Scientist: The target is a DUF1934 domain-containing protein from Prevotellaceae.

Target sequence: MIYPARFTSVLHIVSPDGDSDEICHEGRSMVALRDDGTWSLRYTDDDNGGQTALQGAPRWMSITRDGEVRSHLLFRTDQCLEAVYRTPHGDFDLSTHATAYSASVTPDGGRINLSYDLLIDGTLTSKNKLTIEWESLSAHS

Starting minibinder sequence: KRLYLEVTLEDTDDPDTYRLTTRNMRRDDDGTVVEYNAFSKIVPKDAFKLKRFQLYLDGDFGLRVVPVN

Structure prediction before any mutation:
């Protein structure tokens, strides 16, 4: 099933020194929920027209960016996974280590929690906690 | 306070490479800038178009690139 949604994402970032930052993003997306338990949440970035797709299942998720920036990041709990982050200015080697992941996706809305360490070019950059919540804009579930 | 990465590329003795340095930075509310660690590696020159830029995380797992002149 596919439905339009209003979403909010909150990314909490903690540096190795213990300092923190928080980035909030709101928008509209299309959500798909399939019979096999897989789901997707897709949106266009208002600032640059780039396409973002979150996809996942009960035990893993991925984030794909396409546009000025191109990447595919995969998250599985307790796995270190590698990706290339491509920008117009150069490519960076990313490594992610997911420490927690949960997803609840229904016809009425959903919630994703993801905790992970982010390494850029082999260096620990931050410990991140992402929460995404959305509600269906469709009247009936 | 704001967390970001300062990225610089410097020439090496090899005309075909740069030394890429990635610095973890914090800008405090009063404008003070603190570097709290860094990493360097050698990269091919054709892999990069800018010699200095900043990277910021955004809420959709992006890295926002800000050129610095």
């Amino acid at each position: 099933m596919i439905y339009p949604a209003r979403f909010t994402s909150v990314l909490h970032i903690v540096s190795p020194d213990g300092d923190s930052d928080e980035i909030c993003h709101e928008g509209r997306s299309m959500v798909a929920l399939r019979d096999d338990g897989t789901w997707s949440l897709r949106y266009t970035d208002d600032d640059n027209g780039g396409q973002t797709a979150l996809q996942g299942a009960p035990r893993w998720m991925s984030i794909t960016r396409d546009g000025e920036v191109r990447s595919h990041l995969l998250f599985r709990t307790d796995q270190c996974l590698e990706a290339v982050y491509r920008t117009p200015h150069g490519d960076f080697d990313l490594s992610t280590h997911a420490t927690a992941y949960s997803a609840s996706v229904t016809p009425d809305g959903g919630r994703i929690n993801l905790s992970y360490d982010l390494l850029i070019d082999g260096t620990l950059t931050s410990k991140n906690k992402l929460t995404i919540e959305w509600e269906s804009l469709s009247a009936h579930s | 306070k704001r967390l970001y990465l300062e990225v610089t590329l410097e020439d090496t003795d090899d005309p075909d490479t740069y030394r890429l340095t990635t610095r973890n930075m914090r800008r405090d509310d009063d404008g003070t800038v603190v570097e709290y660690n860094a990493f360097s590696k050698i990269v091919p020159k054709d892999a990069f178009k800018l010699k200095r830029f900043q990277l910021y995380l955004d809420g959709d797992f992006g890295l926002r690139v800000v050129p610095v002149n």

Every structure here is computed, and each effect on binding reflects a calculated interface score rather than a measurement.

The first trial is F39W, in the binder's third strand. What does it do?

Colleague: The starting design cannot be placed reliably on the target, so F39 has no contacts to describe. With the mutation, predicted affinity rises, and this becomes the current lead. W39 hydrogen-bonds to the backbone of target I120 and rests against T123 and T125. Tryptophan has a ring NH that phenylalanine lacks, which may help anchor the binder.

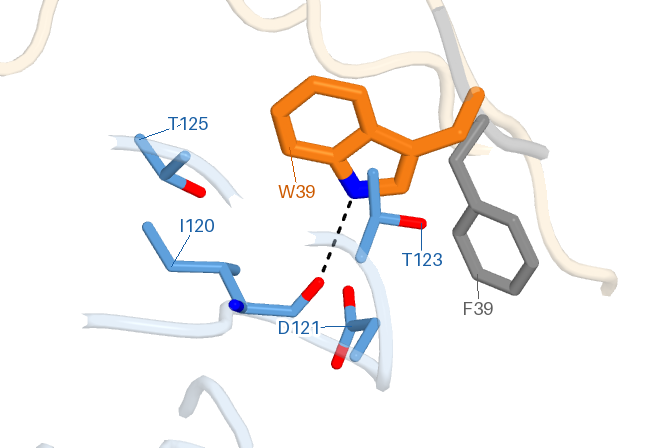
F39W is shown with the old side chain gray, the new one orange, and target I120, D121, T123 and T125 blue. In every panel, a dashed line is a polar contact in that particular model; some don't hold up in repeat predictions, and the text doesn't count them.

Scientist: What about D60P, in a binder loop?

Colleague: D60 hydrogen-bonds to target Y43 and forms a salt bridge with R65, but sits near the like charge of D45. Predicted binding is about the same, so the mutation is not kept. Proline lies against target Y43 and L130, while binder G59 loses a backbone hydrogen bond and F61 gains one. The gains and losses may cancel.

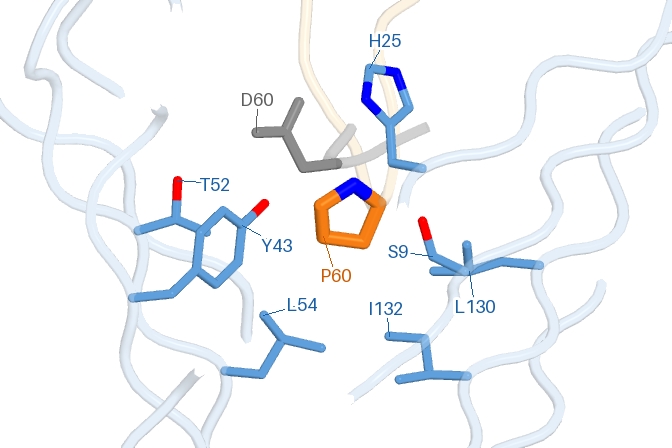
D60P is shown among target residues including Y43, L130 and I132.

Scientist: In the first strand, binder R2 has a salt bridge to target D21. How does R2K compare?

Colleague: The score hardly moves, and arginine stays. Lysine makes the same bridge, suggesting that either positive side chain serves.

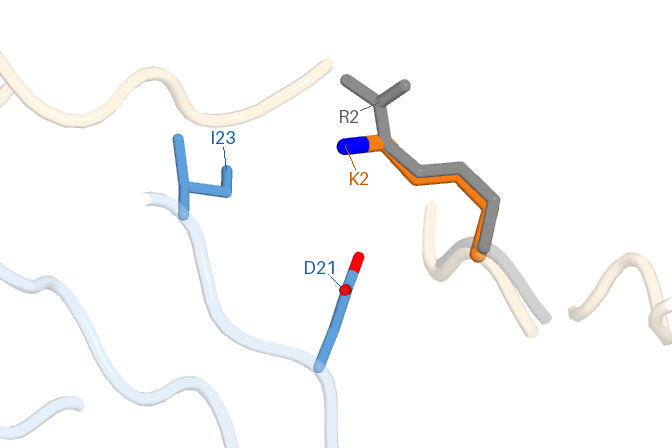
R2K appears beside target D21 and I23.

Scientist: And L63M, in the binder's fifth strand?

Colleague: L63 sits against target Y85 and holds it through a backbone hydrogen bond. The modelled interaction is essentially unchanged, so leucine remains. Methionine preserves both contacts, and in this setting one hydrophobic side chain apparently stands in for the other.

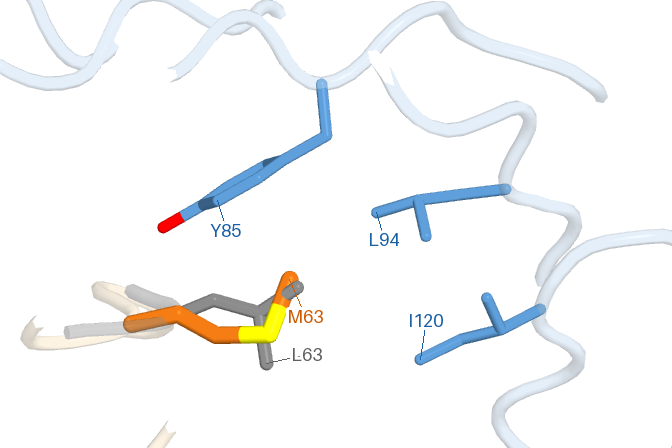
L63M is drawn with target Y85, L94 and I120.

Scientist: Binder N37, in the third strand, only grazes target T123 and L124. What happens with N37L?

Colleague: Predicted affinity stays level, and the current lead stands. Leucine just brushes those residues and target P16, so the position is probably too peripheral for added hydrophobicity to matter.

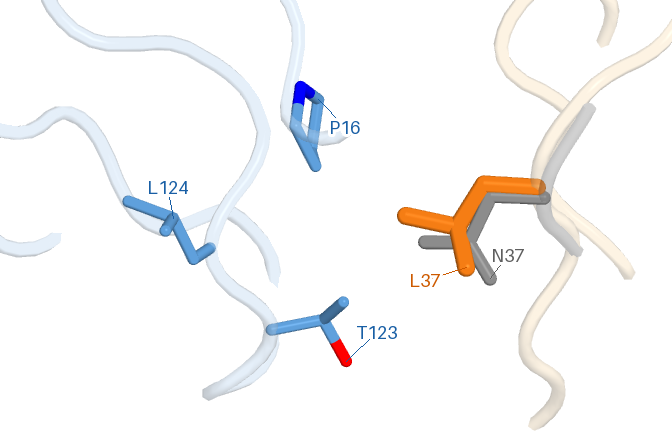
N37L is shown near target P16, T123 and L124.

Scientist: D60L returns to the binder aspartate beside target Y43, R65 and D45. How does it fare?

Colleague: It is predicted to bind better and joins F39W in the current lead. Leucine nestles against target S9, Y43 and I132. This partly hydrophobic patch seems to suit a nonpolar side chain. Proline also removed the charge, without benefit, so leucine's reach or its freer backbone probably matters too.

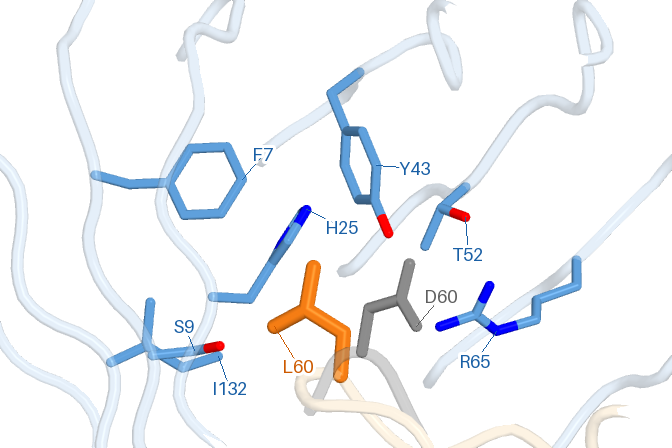
D60L is shown with target residues including S9, Y43, R65 and I132.

Scientist: What does V65P do in the binder's fifth strand?

Colleague: V65 contacts target T87 and H89. Predicted binding is far weaker after the mutation, so valine stays. No reliable complex emerges, leaving no new contacts to read. Proline lacks a backbone NH and restricts backbone angles, so it may distort a strand that lies along the target.

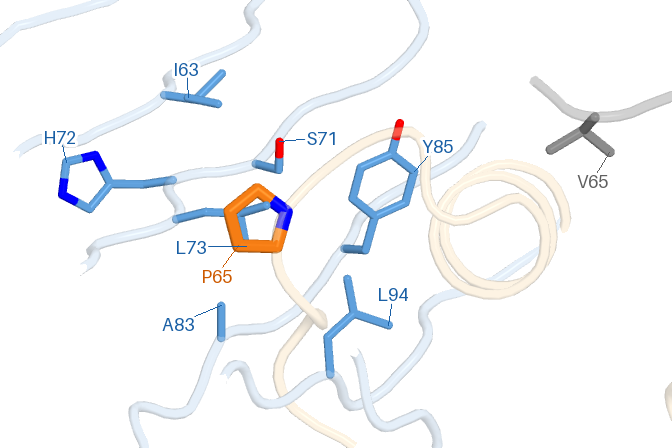
V65P is overlaid on the earlier design's pose, near target L73, Y85 and L94.

Scientist: Binder K41, in the third strand, forms salt bridges with target D93 and D121. What follows from K41I?

Colleague: The two designs are about equal by the score, and lysine is retained. Isoleucine gives up both bridges but still touches target D121. Those charge pairs may add little net benefit, as often happens when water competes for them.

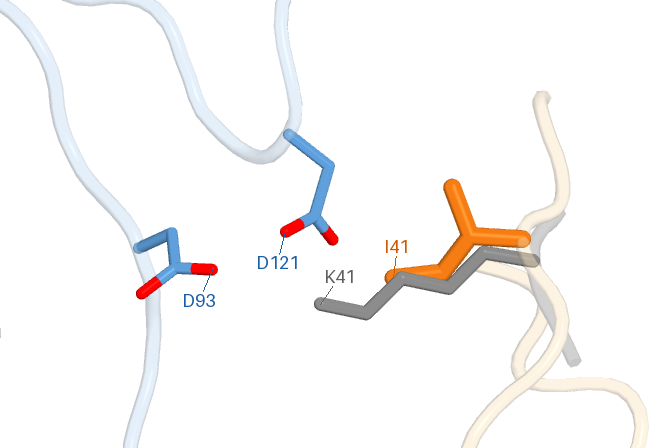
K41I appears with target D93 and D121.

Scientist: And K1E, at the binder's amino terminus?

Colleague: K1 makes a salt bridge with target D19. Predicted affinity falls sharply, and the mutation is dropped. The variant has no dependable placement. A likely cause is repulsion, since glutamate brings a negative charge toward the target's acidic stretch around D19 and D21.

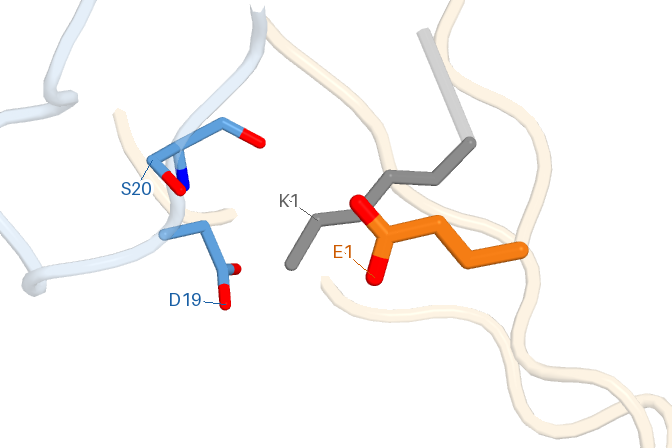
K1E is overlaid on the earlier design's pose, beside target D19 and S20.

Scientist: Next is L63M on the current lead, where binder L63 touches target L94 as well as Y85. What is the result?

Colleague: The modelled interaction gets much weaker, so leucine stays. There is no trustworthy pose to explain why. The same mutation was neutral before D60L, which may have seated the binder in a way that tolerates methionine less well. A substitution's effect can depend on the rest of the sequence.

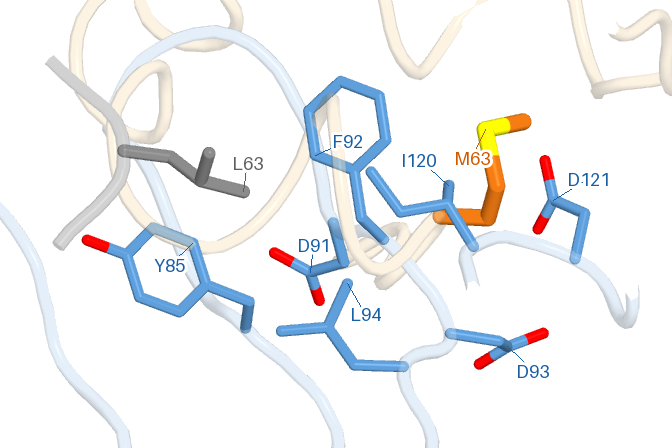
L63M is overlaid on the earlier design's pose, near target Y85, F92, L94 and I120.

Scientist: What about F61G, in the binder's fifth strand?

Colleague: F61 lies against target L73, L94, Y116 and L118, with a backbone hydrogen bond to R65. The variant is superior by the score and becomes the current lead. Glycine only skims target R65, L73 and Y116, while binder L60 trades contacts with target S9 and I132 for T52. These contacts don't readily explain the gain. Perhaps glycine relieves crowding or lets the adjacent loop turn more easily.

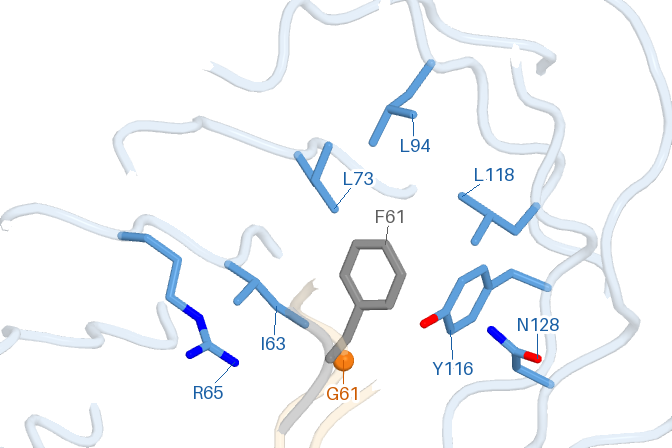
F61G is shown among target residues including R65, L73, L94, Y116 and L118.

Scientist: Binder loop residue F48 rests on target G90, D91 and F92. How does F48I do?

Colleague: It is predicted to bind worse and is set aside. Isoleucine reaches target G90 and F92 but not D91, and binder K41 loses its bridge to target D93. A side chain that branches close to the backbone may fit this surface less well than the flat ring.

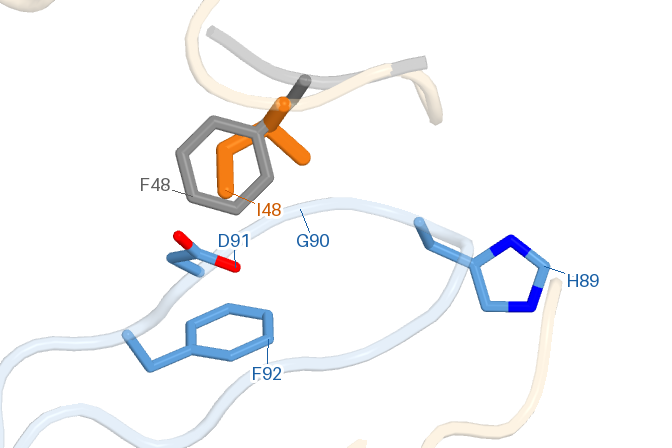
F48I is drawn with target H89, G90, D91 and F92.

Scientist: And D58N, in the binder's fourth strand?

Colleague: D58 forms a salt bridge with target R65. Predicted affinity falls, so aspartate is kept. Asparagine makes only glancing contact with target L11, I23, N48 and R65, and binder L57 and L60 lose their respective contacts with target L11 and T52. Since the two side chains are similar in size, the charge is probably what counts.

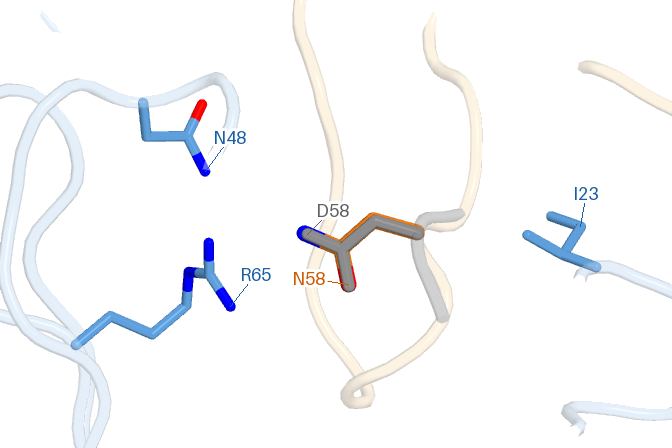
D58N appears near target I23, N48 and R65.

Scientist: F48M replaces the binder ring that lies on target G90, D91 and F92. What does the prediction say?

Colleague: Predicted binding holds steady, and phenylalanine remains. Methionine touches target G90 and F92 and misses D91, just as isoleucine does, so that lost contact alone cannot explain isoleucine's result. A flexible, unbranched chain may simply adapt better here.

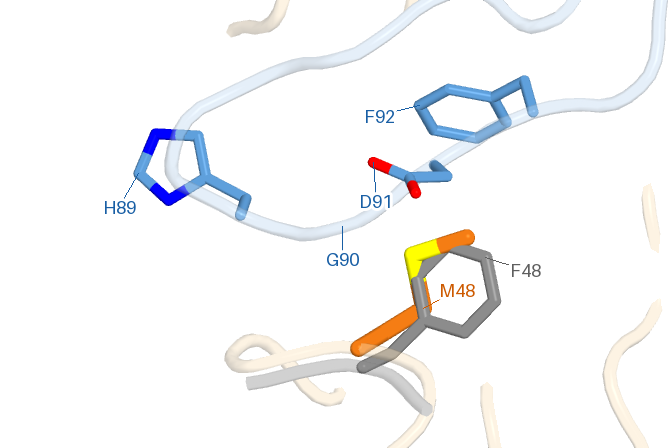
F48M is shown against target H89, G90, D91 and F92.

Scientist: What happens with L3H, in the binder's first strand?

Colleague: L3 runs along target D19, S20 and D21, with a backbone hydrogen bond to D21. The variant is inferior by the score and is not carried forward. Histidine touches target S15 and D19 without that hydrogen bond, and binder R2 loses its bridge to target D21. The polar ring seems to shift this end of the strand out of alignment.

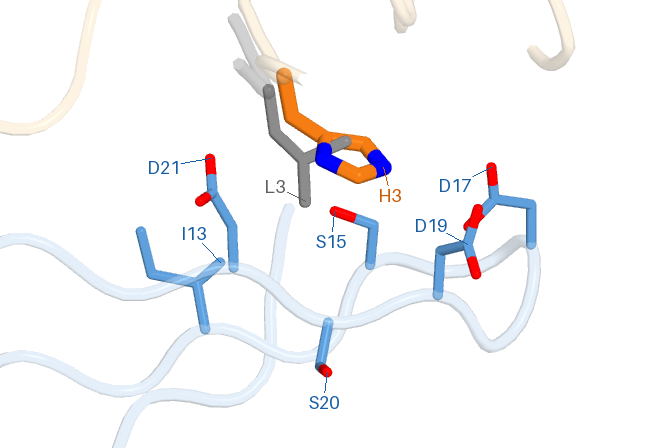
L3H is drawn with target residues including S15, D19, S20 and D21.

Scientist: Binder L57, in the fourth strand, contacts target L11 and I13. How does L57Q compare?

Colleague: The modelled interaction gets stronger, making this the current lead. Glutamine lies against target I13 and L118 and hydrogen-bonds to S126 and N128. Elsewhere, binder Y36 gains a hydrogen bond to target D19, and binder V65 meets target F92. Glutamine probably suits this mixed surface because its carbon stem covers nonpolar residues while its amide finds polar partners.

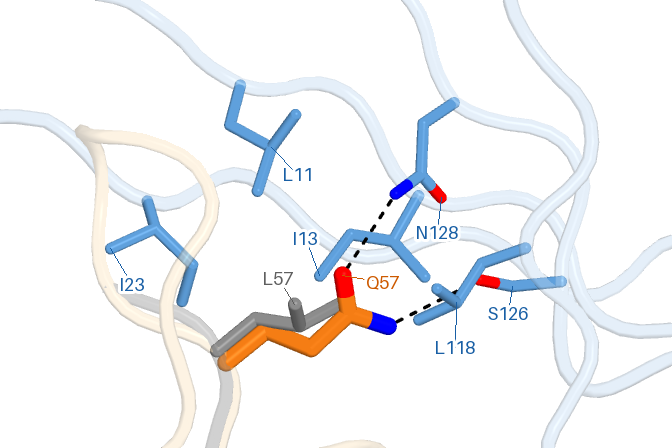
L57Q is shown with target residues including I13, L118, S126 and N128.

Scientist: And Y36L, in the binder's third strand?

Colleague: Y36 touches target S15, D17 and D19, and hydrogen-bonds to D19. There is no clear change in predicted affinity, so tyrosine stays. Leucine scarcely reaches those residues, which suggests that the tyrosine's contacts are dispensable, though binder W39 gains a contact with target T125 that may compensate.

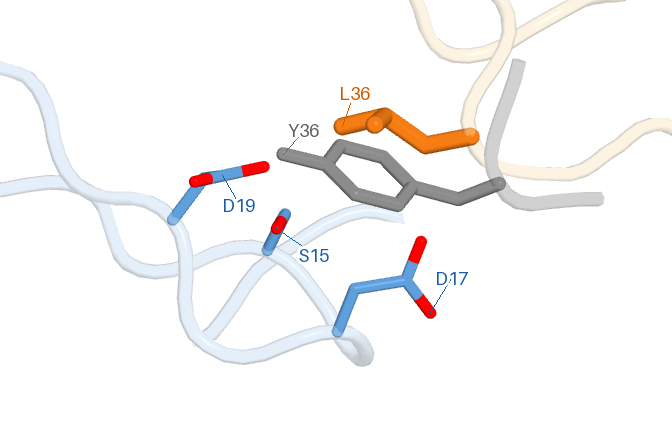
Y36L appears beside target S15, D17 and D19.

Scientist: Which design comes out best overall?

Colleague: The one carrying F39W, L57Q, D60L and F61G. It is predicted to bind far better than the start, with a confidently modelled interface.

Its sequence is: KRLYLEVTLEDTDDPDTYRLTTRNMRRDDDGTVVEYNAWSKIVPKDAFKLKRFQLYQDGLGGLRVVPVN

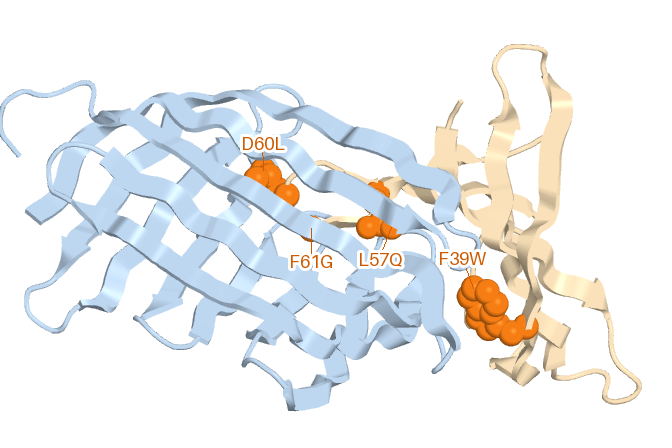
The whole final complex is shown with the target pale blue, the binder pale orange, and the side chains that differ from the start as orange spheres.

Scientist: So what does this target want from a binder?

Colleague: The predictions favor tryptophan at binder position 39 to bond with the backbone of target I120, and glutamine at 57 to reach target S126 and N128. They also favor leucine at 60 against target Y43, followed by glycine rather than phenylalanine at 61.

On the binder's charged positions, they favor a negative side chain at 58 facing target R65 and positive ones at 1 and 2 near target D19 and D21. Binder L3 and L63 combine packing with backbone hydrogen bonds to target D21 and Y85, respectively. Binder V65, with phenylalanine or methionine at 48, covers the target's stretch from H89 to F92. Binder positions 36, 37 and 41 tolerate the substitutions tried.

The predictions argue against glutamate at binder position 1, histidine at 3, isoleucine at 48, asparagine at 58 and proline at 65, and against methionine at 63 once leucine occupies 60.